# Editing a minibinder against a bacterial Gcp-like domain-containing protein

The target was a bacterial Gcp-like domain-containing protein: MHLFLDSTNNTQVIIRLGDKEFVNHVDSPRNQDVFGFLLSCLAQENLKQEDITEVEVNPGPGSFTGTRIGVTIANALGFALGIPVNGQKNPVEPIYSSPPSISSQKKV

The starting binder was: QEKKKEKLKSSLKLLKNMIKYLMKQAKKDPKARKFLKKNKGSLEKKIDKIKDAIDNGDSEEAKELLQDLIKGESIPDFLELVSEAASQ

Computed backbone of the complex, before any changes:
């Protein structure tokens, strides 16, 4: 079973387990509850947690807090299951948006 | 039922191994390490309570305790600190 996690948007969390997609819509970034939502989705799948063979996470760009939290949870999950994340042996690192201070490219 | 106990035991094992990863990463950063030292005892006690509830067949209490552990104020702050340390 393939698990996909995307918490890069401050107003939602997306989890896919195989062909099933779960979306948690939230009012604010503080209510995102990525870890709790992940565990509730796993609970709905009738003890399928050990069947997870692939973990994928959206590394961004996106929300600073949401993206870092999602990547950290996915890396912890890959460690706990003994499987790669995004096809990598090493932990995935978040991709941050280019800040406005990349002015040398924009000024050209 | 016995299947619910097995499911909760599996979930607890997964959570414990995920927390081990987070603790390992926390040792790399002074802020995260300080946070871990302050909160490690409380986390371990909560995990023990969850295990006891599962062993006693109190499946609803075990689910509530798992939710309280994950949604507690310290877990979001801990994850944020660890995520910053892992990026460096």

All structures and binding outcomes described here came from a prediction model, not from experiments.

## Helix 1 and the polar edges

The first design, N17→R/K27→E, left predicted binding about level with its parent, the starting binder. On helix 1, arginine kept the asparagine's contact with target A80 and added a hydrogen bond to its backbone, while position 27 made no lasting contact in either form. Binder K7 lost its hold on target A43. Neither edit was kept.

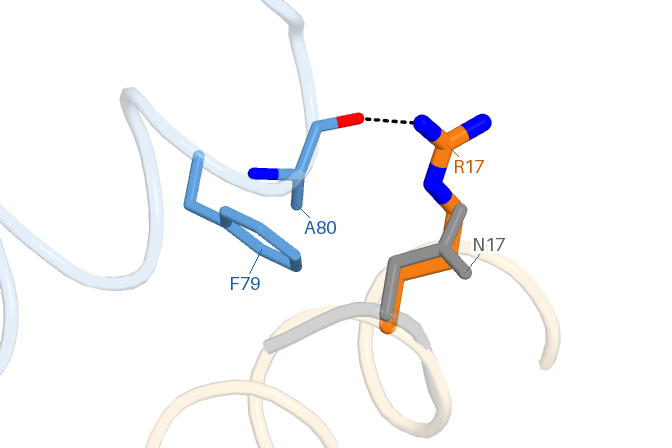
N17→R near target F79 and A80, with the old side chain in gray, the new one in orange and target residues in blue. Dashes in these pictures mark polar contacts in a single prediction; the text goes by what most predictions agree on, which may be fewer bonds.

E6→V/S83→E gave a predicted loss and was dropped. On helix 4, glutamate replaced the serine's hydrogen bond to target R68 with a salt bridge and reached target T72, but binder L79 came away from target I73. The charge pair may not have repaid the lost hydrophobic contact, although the edit at position 6, off the interface on helix 1, could also have contributed.

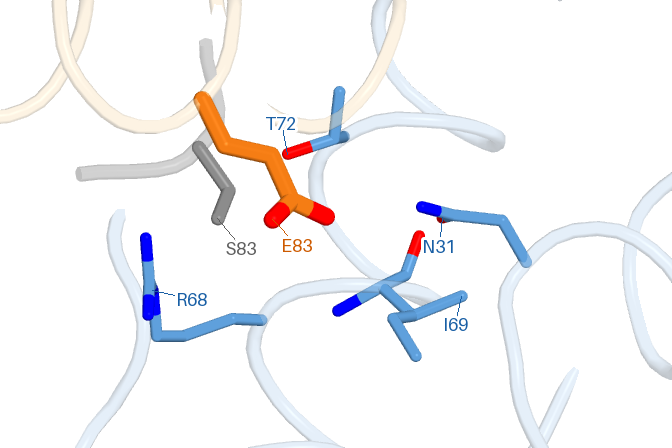
S83→E among target N31, R68, I69 and T72.

S10→E/K71→N was expected to make little difference, so the parent stayed. On helix 1, E10 bonded to target Q49 through its own backbone, an interaction that needs no glutamate side chain. On helix 3, asparagine gave up the lysine's contact with target D33, suggesting that this contact was dispensable.

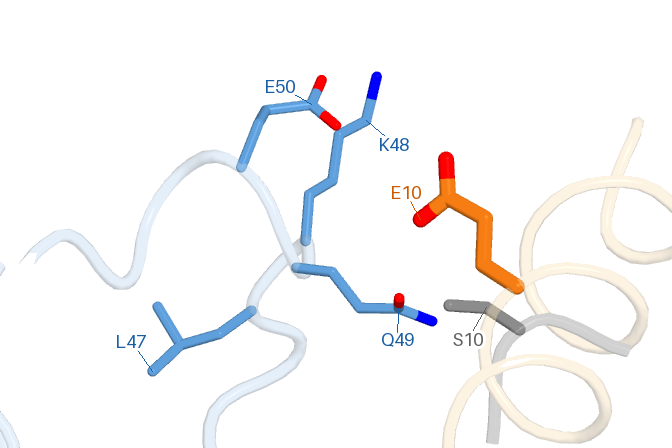
S10→E beside target L47, K48, Q49 and E50.

E6→K alone brought no clear predicted change and was not kept. Neither side chain engaged the target steadily, which probably explains why reversing the charge mattered so little.

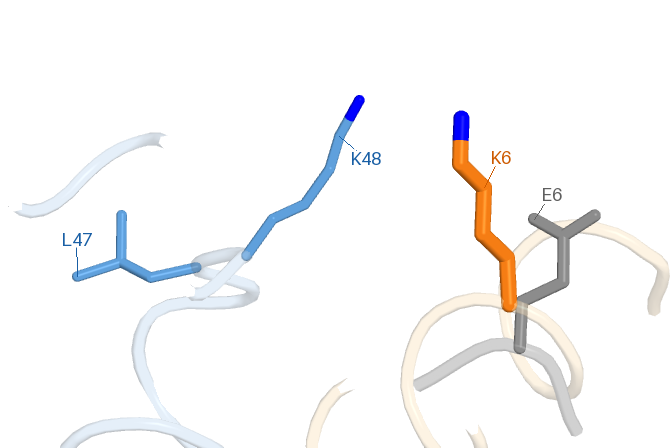
E6→K with target L47 and K48.

## Side chains along helices 1 and 3

L22→S produced a large predicted loss. In the parent, this helix 1 leucine only grazed target T72 and A76, yet with serine the binder could not be placed reliably on the target. Such light contacts do not explain the result. Leucine may instead have supported the binder's own fold in a way that a small polar residue could not.

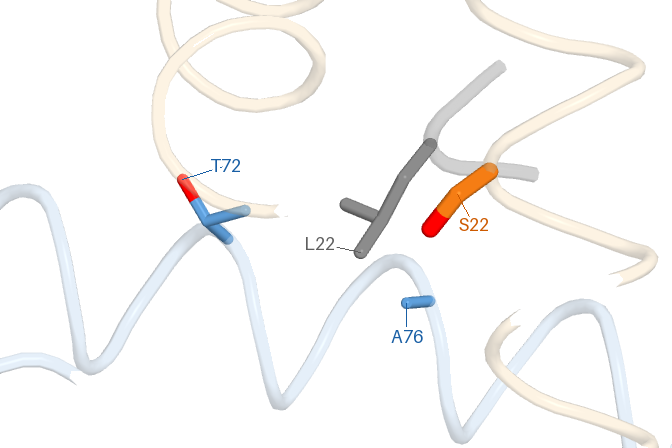
L22→S near target T72 and A76.

K71→I was expected to hurt. Isoleucine lay against target Q32, whereas lysine had met target D33. Since the design with asparagine here had lost the D33 contact without evident cost, the likelier problem was a branched hydrophobic side chain beside a polar patch.

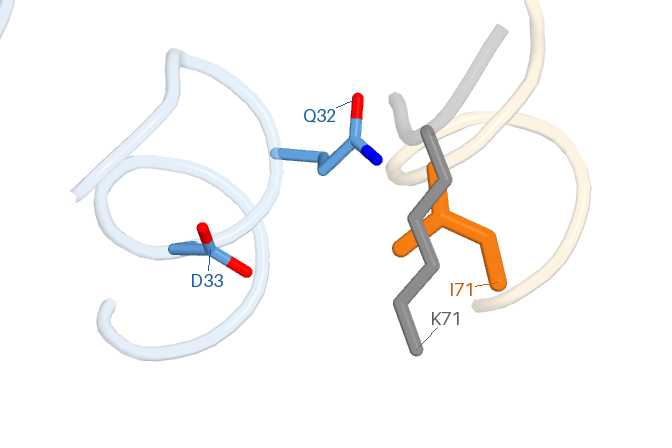
K71→I beside target Q32 and D33.

With I70→V/E84→Q, predicted binding stayed about the same. On helix 3, valine retained the contacts with target F35 and L39 and added target G36. On helix 4, glutamine still touched target R68 but could not form the salt bridge. Both edits seemed tolerable, unless their effects cancelled, and neither was kept.

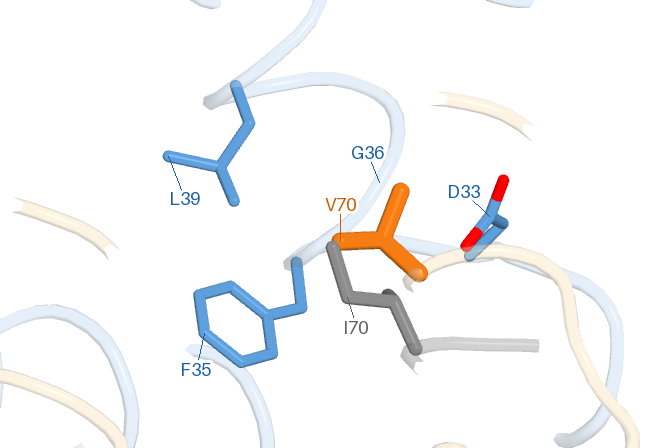
I70→V with target D33, F35, G36 and L39.

S11→L was predicted to be roughly neutral. Serine had no stable partner at this helix 1 position, while leucine reached target L42 and A43. Nearby, binder K7 moved its hydrogen bond from the backbone of target A43 to that of N46. Added contact did not amount to an advantage, and the parent remained.

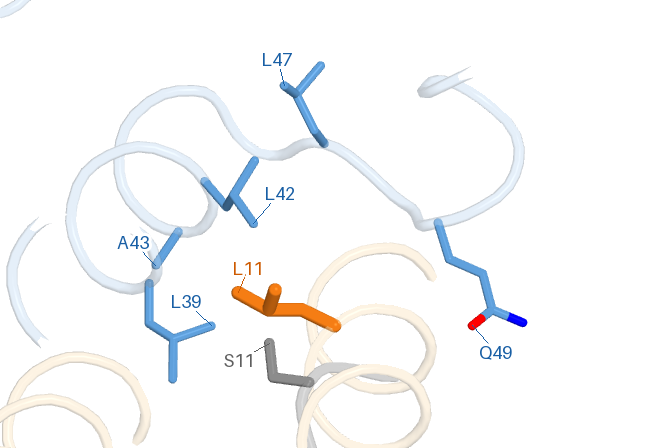
S11→L among target L39, L42, A43, L47 and Q49.

L22→I came out as a predicted loss, even though isoleucine sat more firmly against target A76. Hydrophobicity alone was apparently insufficient here. Isoleucine branches closer to the backbone than leucine does, which may have suited the helix or its neighbors less well.

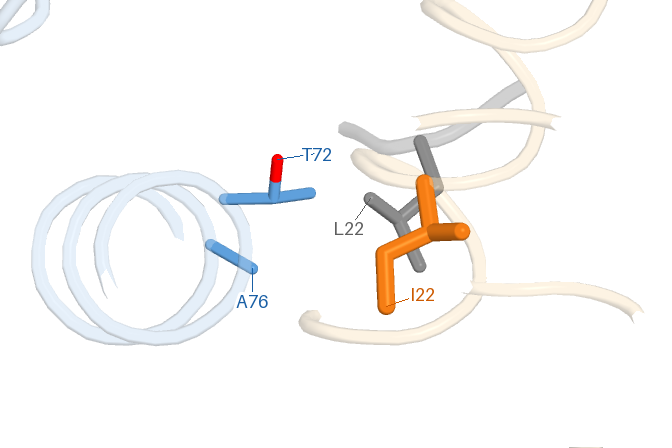
L22→I next to target T72 and A76.

E6→Y/L22→K was expected to hurt badly. No dependable binding arrangement emerged, so the new contacts could not be read. The edits were not separated, but the earlier losses at position 22 made lysine the stronger suspect, as it put a charge where leucine's shape and hydrophobicity seemed to matter.

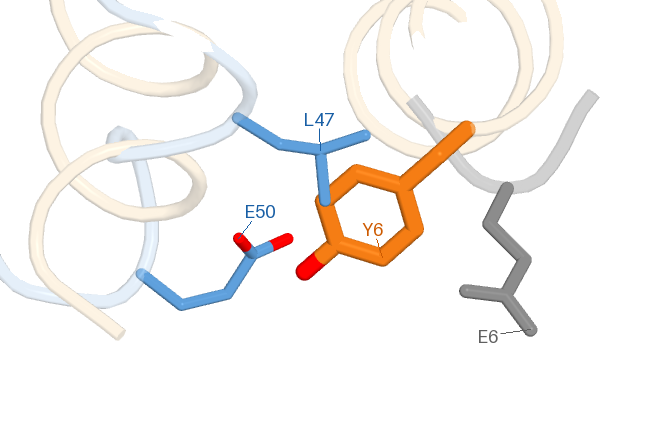
E6→Y near target L47 and E50, with the variant laid onto the parent's pose.

Combining E6→K/N17→R made no appreciable predicted difference. Binder K6 formed no lasting contact, and R17 again added a hydrogen bond to the backbone of target A80. This time nothing was lost elsewhere, suggesting that the extra bond was worth little. The starting binder was still the parent.

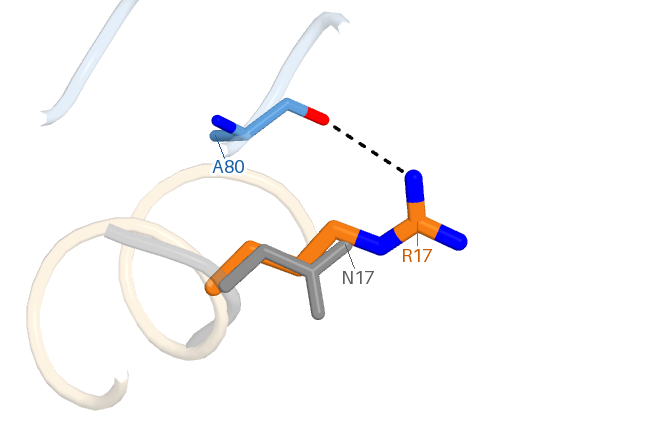
N17→R beside target A80.

## The target-facing side of helix 1

K7→Q/S11→N gave a predicted gain and became the new parent. Glutamine stayed against target A43 but bonded to the backbone of target L47, where lysine had bonded to that of A43. Asparagine, unlike the serine before it, touched target L39 and hydrogen bonded to its backbone. Along the helix, binder S10 met target K48, binder K13 formed a salt bridge with target E50, and binder L14 reached target F35, while binder M18 lost target A76 and L77. Amide side chains are good partners for exposed backbone groups and may have seated the helix better, though neither edit could be credited alone.

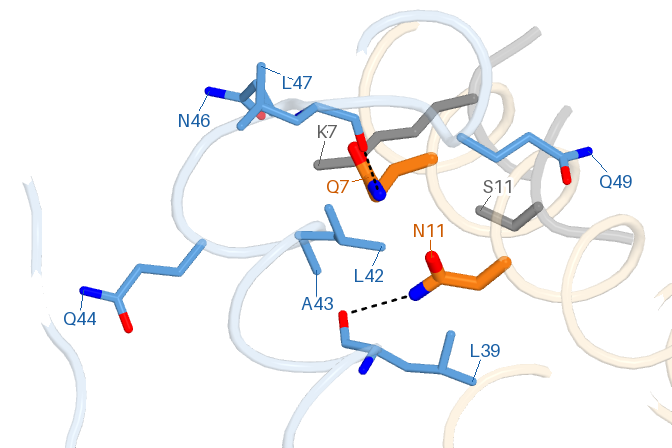
K7→Q/S11→N with target L39, L42, A43, Q44, N46, L47 and Q49.

For E6→M/Y21→R, the result was a large predicted loss. Tyrosine had lain across target N75, A76 and F79, and arginine held only F79. The binder shifted, its L14 leaving target F35 and its N17 leaving target Q49 and A80. Because position 6 had merely brushed target K48, removal of the broad aromatic ring was the more plausible cause.

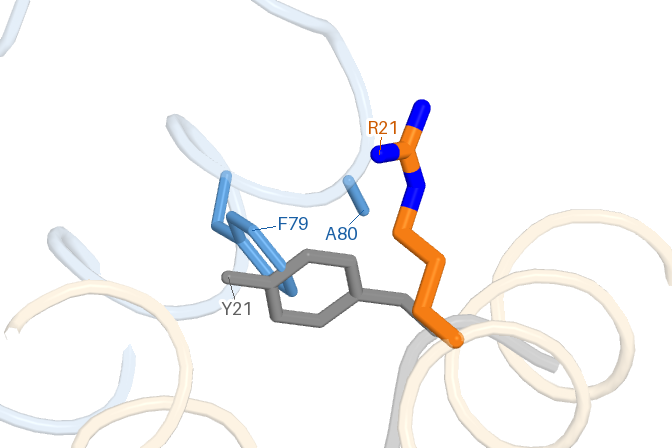
Y21→R near target F79 and A80, with the parent laid onto the new pose.

Q7→V/K71→Y was expected to hurt and was discarded. Valine touched target A43 and N46 but could not supply glutamine's hydrogen bond to the target L47 backbone, and the salt bridge from binder K13 to target E50 disappeared. On helix 3, tyrosine met target Q32 and G36, placing a largely hydrophobic group where isoleucine had already fared poorly. Either edit could have been responsible.

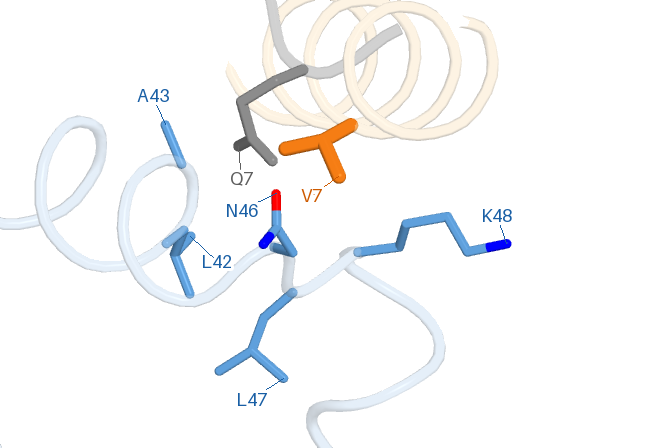
Q7→V among target L42, A43, N46, L47 and K48.

## Helix 4 and the hydrophobic center

I75→F was expected to help, and it was carried forward. In the parent, this helix 4 isoleucine had no persistent contact with the target, whereas phenylalanine reached target F35. Binder M18 also regained target A76, and binder E80 and S83 met target T65 and T72, respectively. The larger ring probably filled space beside the target's aromatic side chain and helped helix 4 settle.

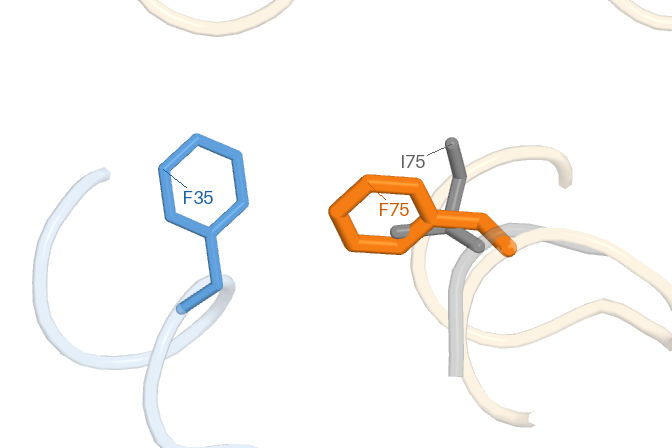
I75→F beside target F35.

K31→L/L79→Q led to a predicted loss and was not kept. Position 31, on helix 2, stayed off the interface. On helix 4, leucine had rested on target I69, T72 and I73, and glutamine exchanged these for a hydrogen bond to the backbone of target R30. The binder moved, and its Q7 lost target A43 and L47. A polar side chain was probably a poor cover for that mostly hydrophobic patch, although the edit was not tested alone.

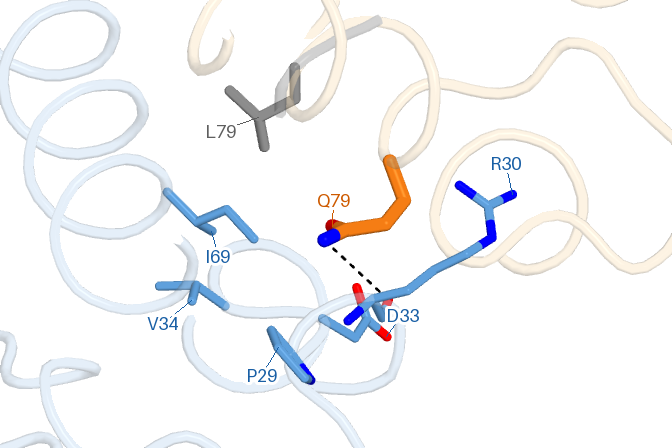
L79→Q with target P29, R30, D33, V34 and I69, the parent laid onto the new pose.

M18→L/P76→Q yielded a predicted gain, and this design became the parent. On helix 1, leucine kept methionine's contacts with target F35 and I73 but not A76. On helix 4, glutamine only skimmed target D33, where proline had had no steady partner. Target T72 now hydrogen bonded to binder S83 and no longer pressed against binder L79. These small changes do not clearly explain the gain. Leucine is less flexible than methionine, and removing a proline can stabilize a helix, so either edit or both may have contributed.

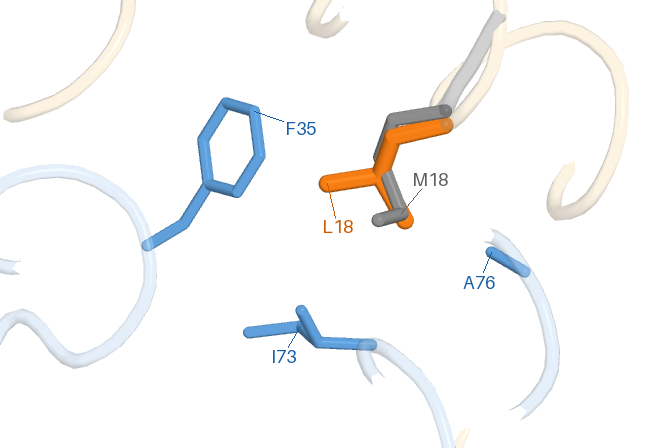
M18→L near target F35, I73 and A76.

## Hydrogen bonds around the center

S83→T was expected to hurt. Threonine preserved serine's contacts with target R68 and I69 and its hydrogen bond to target T72, but binder F75 lost target F35. The extra methyl group may have nudged helix 4. Together with the earlier loss in the design carrying glutamate here, this suggested a site with little spare room.

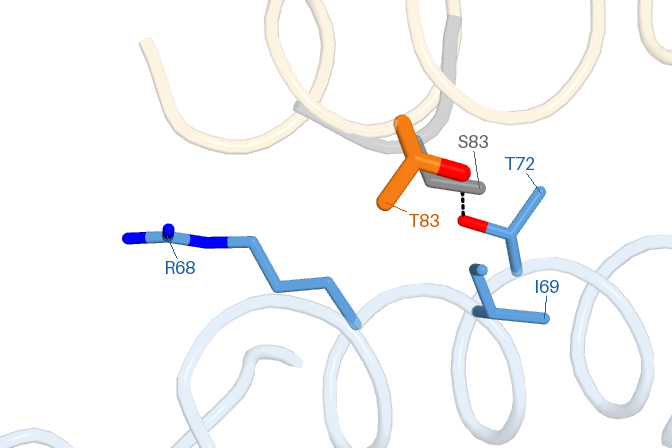
S83→T among target R68, I69 and T72.

N17→R on its own left predicted binding essentially unchanged and was not adopted. Arginine kept the hydrogen bond to target Q49 and the contact with target A80, and again bonded to the A80 backbone. Against that, binder K13, K24 and F75 lost target E50, F79 and F35, respectively, which may have offset any local benefit.

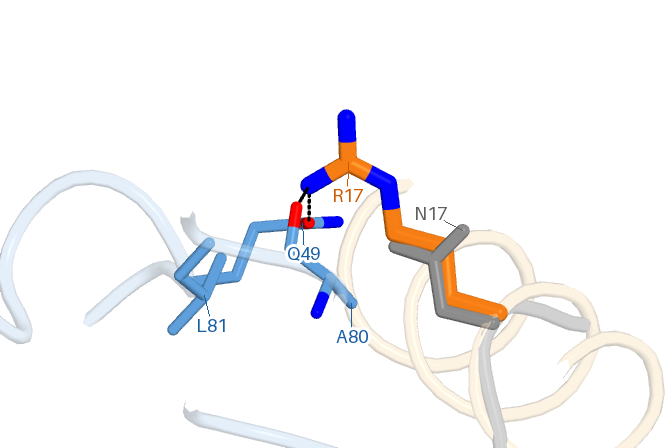
N17→R with target Q49, A80 and L81.

## The whole interface

The best design carried K7→Q/S11→N/M18→L/I75→F/P76→Q. It showed a large predicted gain over the starting binder, and its interface was modelled with confidence.

Its sequence was: QEKKKEQLKSNLKLLKNLIKYLMKQAKKDPKARKFLKKNKGSLEKKIDKIKDAIDNGDSEEAKELLQDLIKGESFQDFLELVSEAASQ

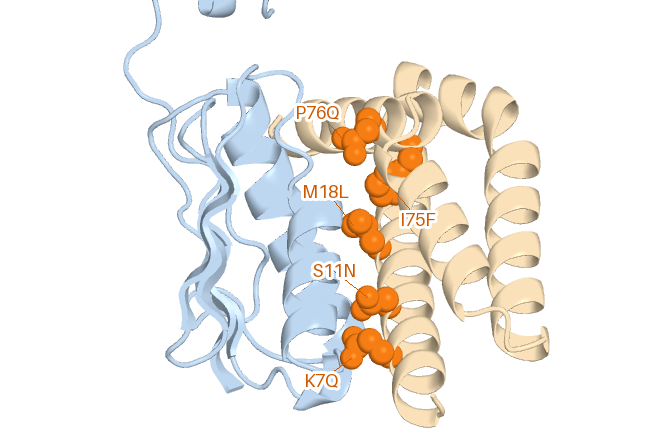
The whole final complex, with the target in pale blue, the binder in pale orange and side chains that differ from the start as orange spheres.

The predictions favored a hydrophobic center built from three binder helices. Binder L14, L15 and L18 on helix 1, L66 and I70 on helix 3, and F75 and L79 on helix 4 together covered target F35, L39, I69, I73 and L77. Aromatic rings were favored at binder position 75, against target F35, and apparently at 21, across target N75, A76 and F79. Leucine was preferred at binder position 22 despite its slight contact with the target.

Around that center, the predictions favored well-fitted polar groups: the amides of binder Q7 and N11, taken together, against the target backbone, and a small serine at binder position 83 bonding to target T72. Binder K13, N17 and S87 completed the rim at target E50, Q49 and R68, respectively. The changes to avoid, judging partly from paired edits, were replacing binder Y21 or L22, making position 79 polar, enlarging position 83, and putting hydrophobic side chains at 7 or 71. An added hydrogen bond or salt bridge did not by itself ensure a predicted gain, particularly when hydrophobic contacts were lost alongside it.